How does a protein grip a surface that is both charged and greasy? The site here, on an AlpA family transcriptional regulator from Zoogloeaceae, mixes positive lysines and arginines with a tyrosine, small hydroxyl groups and nonpolar side chains, spread over helices, strands and loops. Our binder, a nanobody, has to accommodate them all at once.

The target sequence: MAGNAEIACPPPQHPHQTPRPERFIRVGEVSSMVGLGKTTIYKYVSTNAFPAPVAIGGNRVAWLESEVLNWMRERVAARQS

The starting nanobody: QVQLVESGGGLVQPGGRLRLSCAASGFTAPILMRQWYRQSPGTERELVAAIIMENGEPDYGDSVKGRFTISRDNAKTTVYLEMNSLKPEDTATYYCSALAKGNEYWGRGTQVTVSS

This is the structural model for those sequences.
């Protein structure tokens, strides 16, 4: 598959790769990934326009990375409307 | 139920200062961000300041940057807006809001009038 920069192994493999472990990511990383300011992200959460974070203790919140990536895919899919 | 109550508004001369407070009660879900908006008659609401509740990071509208400061108390139930170098253009009803997953809560507003 194109785009797999971490392939250290010699031969190309079946397109299935070991899934990356799920990650919780903080708003700074989310902001970098989606190109939105931090306050815009929280505004979108309040209007159900962006995945909600989960509490991870001590008043900290984080996003599941796959949910952010899925939101990005949905935005791409909707652009032809 | 969540309630937001603003206080501290009033009449002040140009160049003066004022501090607004927004007391919150009845939270049942994490509040992600608190904000101050303002609105003059016949205009749309304008974002004045925001604070990310997790870490206290502030953000400001361009027209107030450098003059206004948003902050919160240690218990994170009250948010403040310190307003310095007030101008007649700052005259408005000031509203606080709280953003949660799928919900936005608003106070009833407090009037700030900057006039000689």

Every structure and every verdict on binding here comes from computation, and none from experiment. Numbering runs sequentially along each chain, with no antibody scheme. Each design makes one swap in the nanobody and is compared with the reference, the best design so far.

What happens with M to L at position 33, in CDR1? The methionine rests against the target's T39 and Y42.

Prediction: The two designs come out about level, so methionine stays. Leucine reaches the same residues, which suggests that either nonpolar side chain can serve.

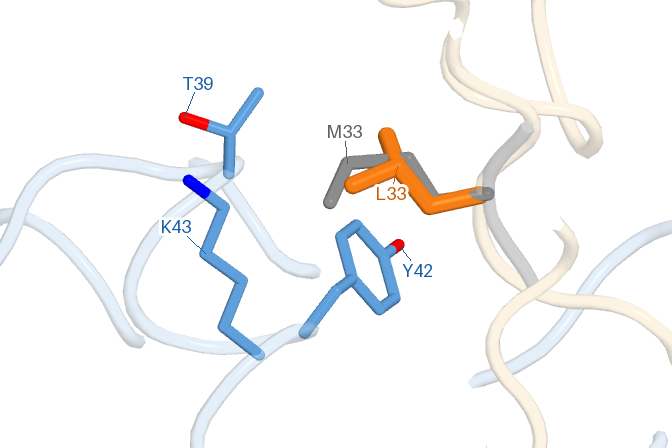
M to L at position 33 beside target T39, Y42 and K43, with the old side chain gray, the new one orange and target residues blue. Only one of the repeated predictions is pictured each time, with dashes for its possible hydrogen bonds; a bond that most other predictions lack is treated as absent in the text.

What about N to E at position 55, in CDR2? The asparagine has no lasting contact with the target.

Prediction: Computed binding is essentially unchanged, and the swap is set aside. The glutamate forms a salt bridge with target K38, but binder E57 already pairs with that lysine, so another acid may add little.

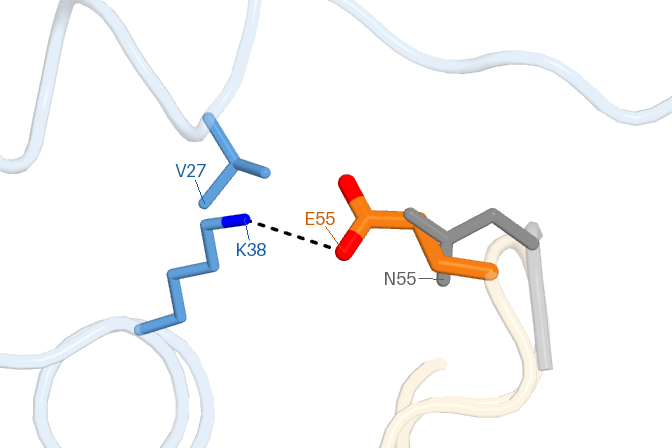
N to E at position 55, with target V27 and K38.

How does N to L at position 103 fare? This CDR3 residue makes a backbone-to-backbone hydrogen bond with target S46.

Prediction: The design comes out behind, with no reliable pose. Leucine has the same backbone groups, so the contact alone doesn't explain this; perhaps asparagine helps shape the loop.

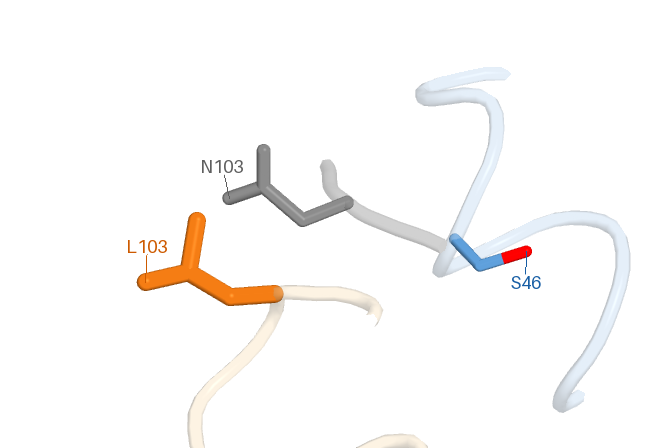
N to L at position 103, with target S46.

What follows from L to F at position 99, also in CDR3? The leucine lies against target K43 and S46.

Prediction: The swap is predicted to impair binding severely, and the complex cannot be modelled with confidence. A large, rigid ring may not fit against this helix.

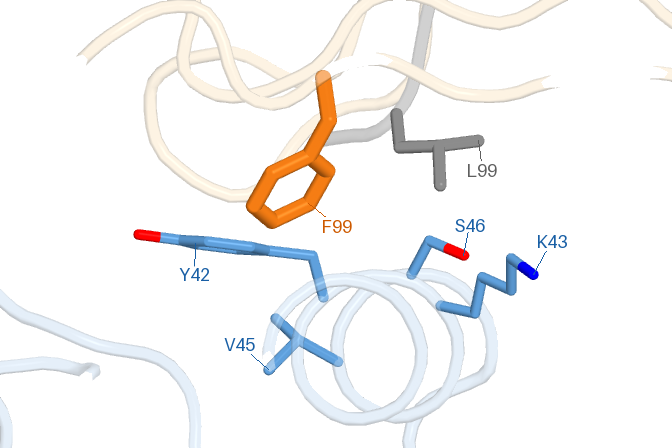
L to F at position 99, with target Y42, K43, V45 and S46.

And E to Y at position 57? This CDR2 glutamate forms a salt bridge with target K38.

Prediction: Tyrosine is inferior by the score and yields no dependable pose. A neutral ring cannot balance the lysine's charge, which is the likely cost.

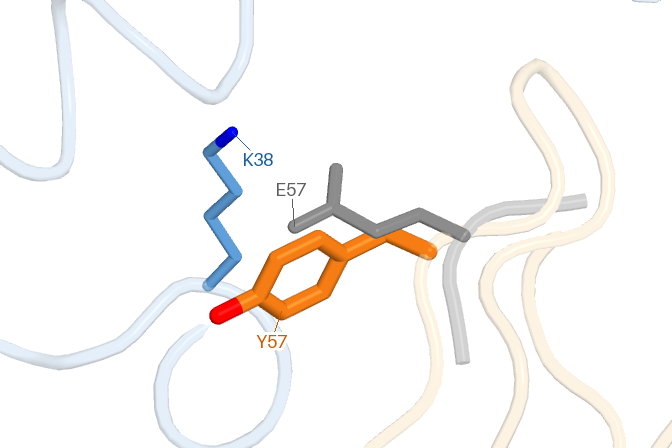
E to Y at position 57, with target K38.

What does E to V at position 54 do? This CDR2 glutamate makes a salt bridge with target R26, leans on R60 and hydrogen-bonds to the backbone of V61.

Prediction: The swap is computed to be strongly unfavorable, leaving the binder's placement uncertain. Valine's side chain offers neither charge nor hydrogen bonds, presumably a poor match for a pair of arginines.

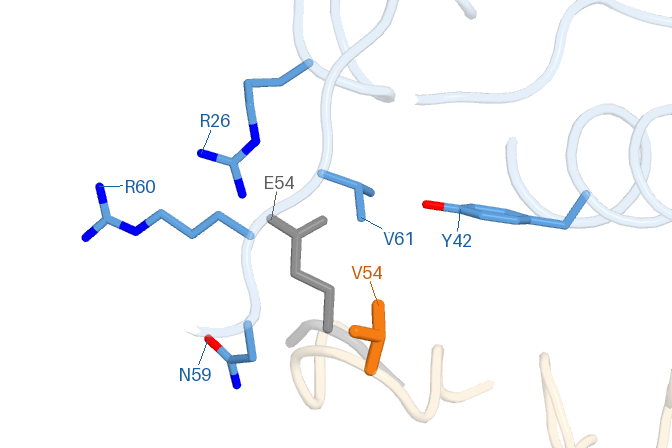
E to V at position 54, with target R26, Y42, N59, R60 and V61.

Where does A to L at position 100 lead? The alanine, in CDR3, only grazes target V45 and S46.

Prediction: Leucine comes out ahead, and this design becomes the reference. It too merely brushes those residues, so the contacts don't explain the gain. It may support the loop's conformation.

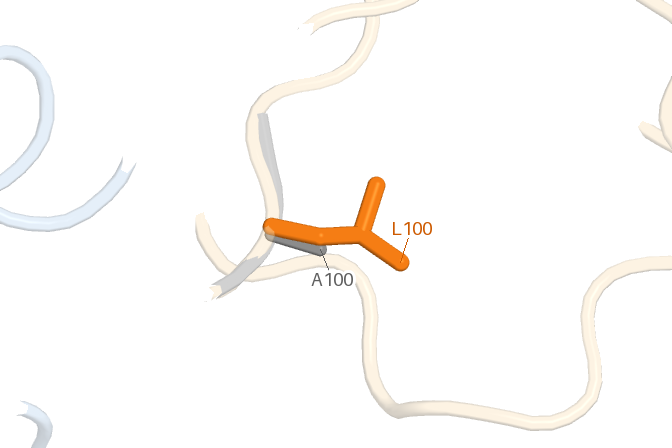
A to L at position 100, with no target residue near enough to draw.

What of L to I at position 32? This CDR1 leucine nestles against target Y42, V45 and P53.

Prediction: The design falls far behind, without a trustworthy pose. Isoleucine has the same atoms but branches nearer the backbone, so this nonpolar patch, or the loop facing it, seems sensitive to shape.

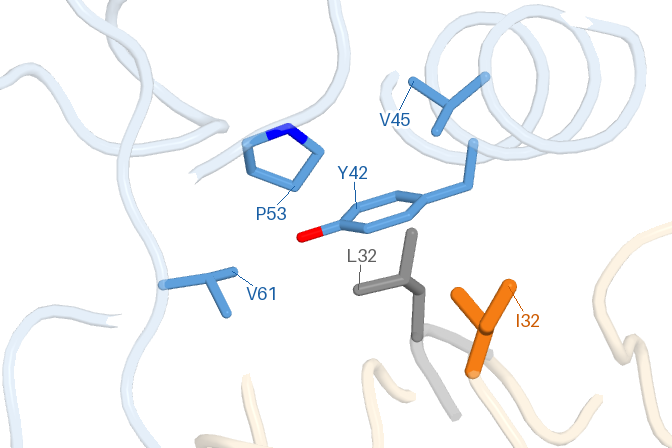
L to I at position 32, with target Y42, V45, P53 and V61.

How about L to H at position 99, where leucine contacts target K43 and S46?

Prediction: The score hardly moves, and the reference stands. Histidine touches and hydrogen-bonds to target S46. Binder M33 gains contact with target K43, binder A50 with T39, and binder E104 a hydrogen bond to S46, while binder L32 loses V45. These changes may cancel, with a ring smaller and more polar than phenylalanine's proving tolerable.

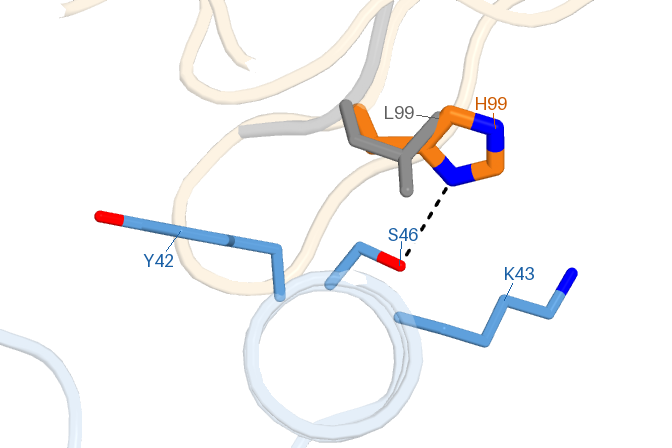
L to H at position 99, with target Y42, K43 and S46.

What comes of L to H at position 100? The leucine sits at the fringe of target V45 and S46.

Prediction: Histidine is far inferior by the score, and no convincing pose emerges. With so little target contact here, the ring may be upsetting CDR3 itself.

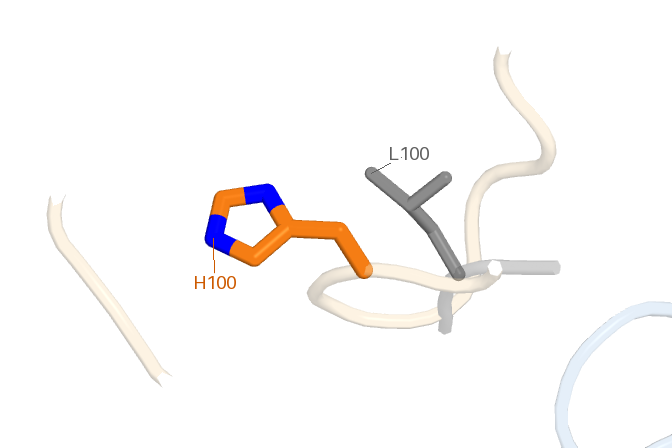
L to H at position 100, with no target residue in drawing range.

What happens with L to G at position 99, removing the side chain that meets target K43 and S46?

Prediction: The swap is predicted to improve binding and joins L100 in the reference. Glycine scarcely reaches target S46, but binder M33 now contacts K43, and binder D59 touches and hydrogen-bonds to target T39. Less bulk probably lets the surrounding residues settle against the helix.

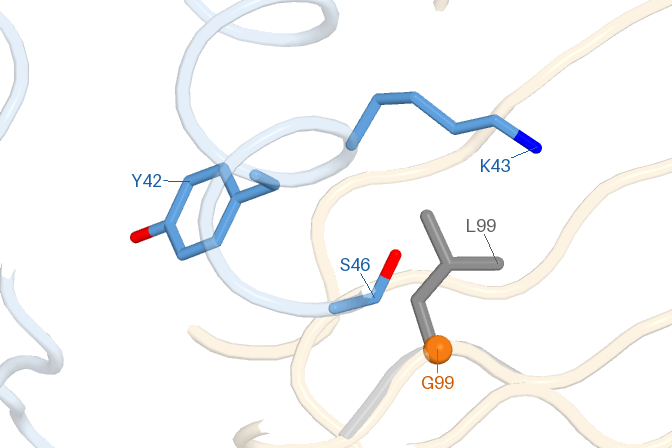
L to G at position 99, with target Y42, K43 and S46.

How does N to E at position 55 behave in this new setting? The asparagine still has no steady partner on the target.

Prediction: It is again computed to be about neutral, and asparagine remains. The salt bridge to target K38 reappears, so an added ion pair need not bring an added benefit.

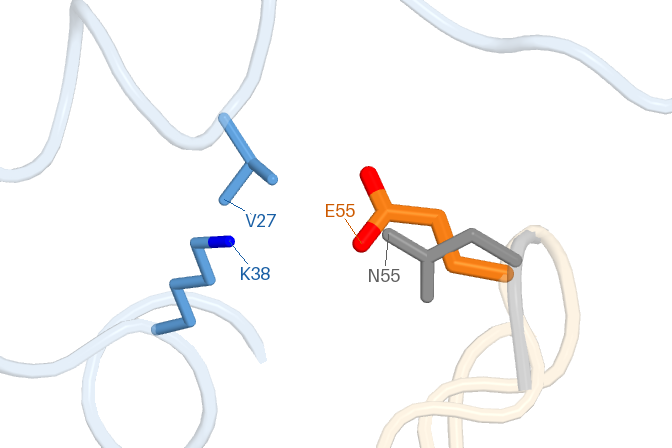
N to E at position 55, shown near target V27 and K38.

What about L to F at position 100, where leucine just skims target V45 and S46?

Prediction: Phenylalanine comes out far behind. It holds no steady target contact, binder K101 loses target A52, binder G102 loses its backbone hydrogen bond to V45, and binder E57 no longer packs against K38. As with histidine, a ring here appears to disturb the loop.

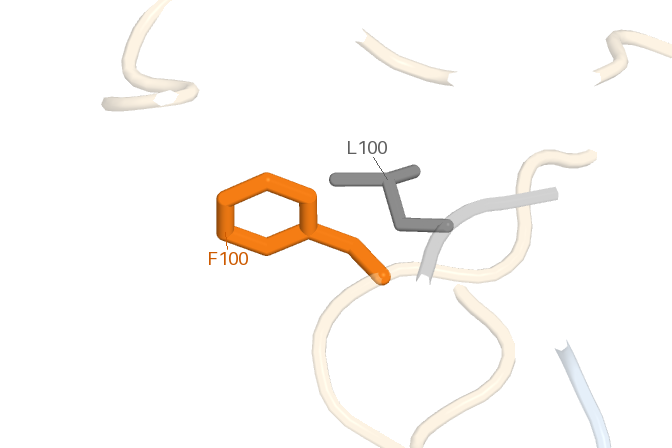
L to F at position 100, with no target residue close enough to show.

And E to Q at position 54? The glutamate's partners are target R26, R60 and the V61 backbone.

Prediction: This is computed to be highly unfavorable. Glutamine keeps the V61 backbone bond, touches R60 and V61, and adds a hydrogen bond to target Y42, but the R26 salt bridge is gone. Taken with valine, this points to negative charge as what matters.

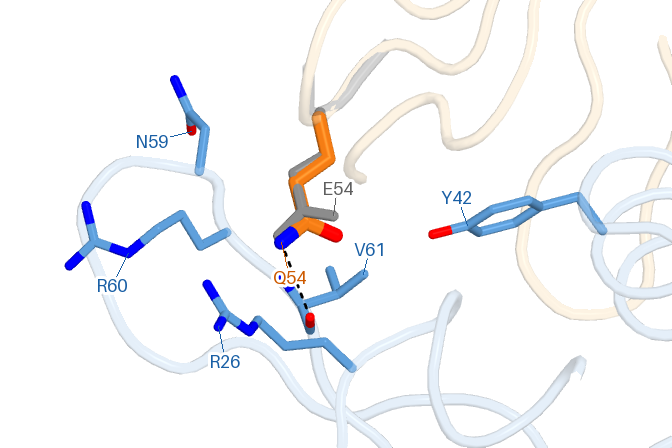
E to Q at position 54, with target R26, Y42, N59, R60 and V61.

What does I to Y at position 52 bring? This CDR2 isoleucine sits against target K38, T39 and Y42.

Prediction: Tyrosine is predicted to impair binding greatly. It keeps those contacts and hydrogen-bonds to the side chain and backbone of T39. Yet packing is lost between binder M33 and target K43, binder E57 and K38, and binder D59 and T39. The ring probably wedges its neighbors away.

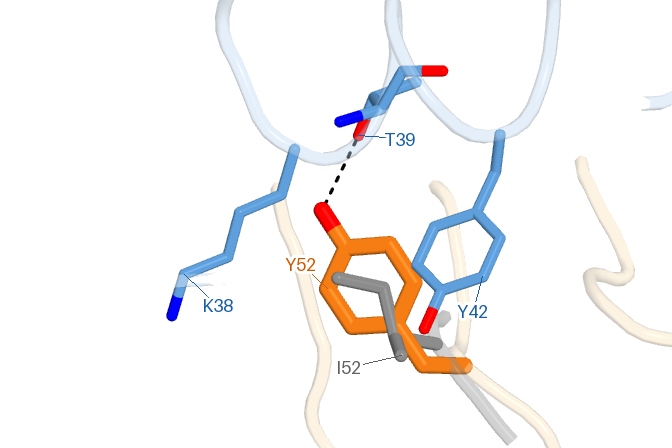
I to Y at position 52, with target K38, T39 and Y42.

How does K to V at position 101 turn out? This CDR3 lysine touches target A52.

Prediction: Valine is superior by the score and enters the reference. It contacts target V45, A52 and P53, although binder L32 gives up P53 and binder E57 its packing against K38. A compact nonpolar group likely suits this patch better than a long, charged one.

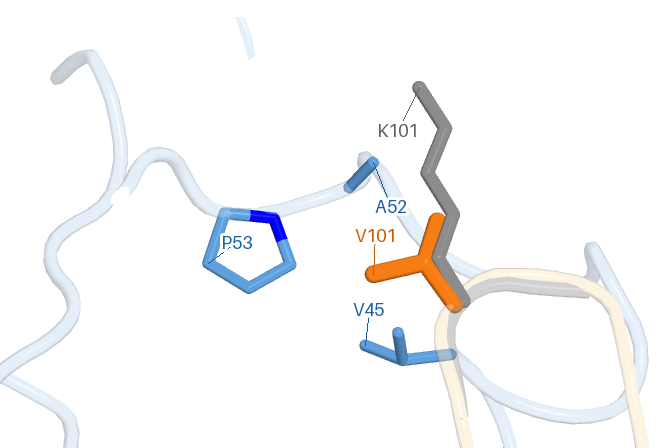
K to V at position 101, with target V45, A52 and P53.

What happens now with G to L at position 99? The glycine makes only glancing contact with target S46.

Prediction: Leucine comes out behind, so glycine stays. Leucine regains target K43 and S46, but binder M33 loses K43, and the hydrogen bonds from binder Y37 to K43 and binder D59 to T39 disappear. Its own contacts again seem to come at its neighbors' expense.

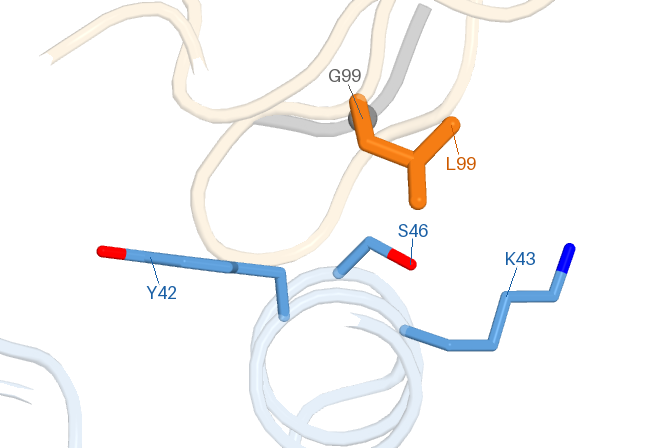
G to L at position 99, with target Y42, K43 and S46.

The best design overall carries three CDR3 swaps: L to G at position 99, A to L at position 100 and K to V at position 101. It is far ahead of the start in the prediction, with a confidently modelled interface.

Its sequence: QVQLVESGGGLVQPGGRLRLSCAASGFTAPILMRQWYRQSPGTERELVAAIIMENGEPDYGDSVKGRFTISRDNAKTTVYLEMNSLKPEDTATYYCSAGLVGNEYWGRGTQVTVSS

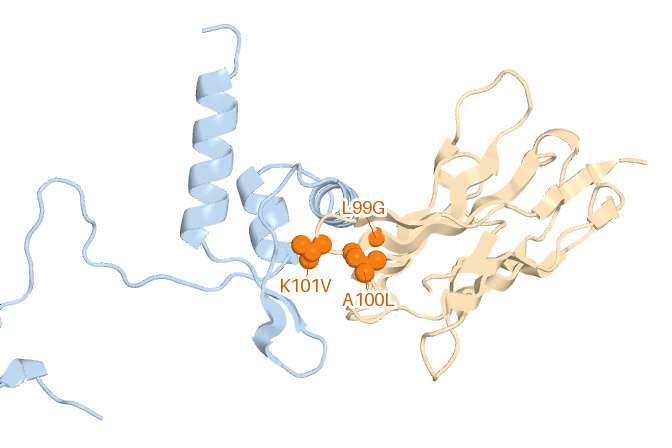
The final complex, target pale blue and binder pale orange, with side chains that differ from the start as orange spheres.

So what does this target want? The predictions favor acids facing its positive charges, above all binder E54 at target R26, and also E57 at K38. Binder E104 pairs with target K43, though it was never varied. They favor nonpolar side chains of the proper shape around target Y42: leucine at binder position 32, methionine or leucine at 33, and isoleucine at 52.

In CDR3 they favor glycine at 99, apparently leaving room for binder M33, Y37 and D59 to reach the helix, then leucine at 100 and valine at 101. Binder G102 and N103 hold target V45 and S46 through backbone hydrogen bonds.

They disfavor neutral residues at binder positions 54 and 57, isoleucine at 32, leucine at 103, and large rings at 52, 99 and 100, where even histidine fares poorly at 100. An extra acid at 55 brings no predicted gain, and new contacts seem worth little when they displace those nearby.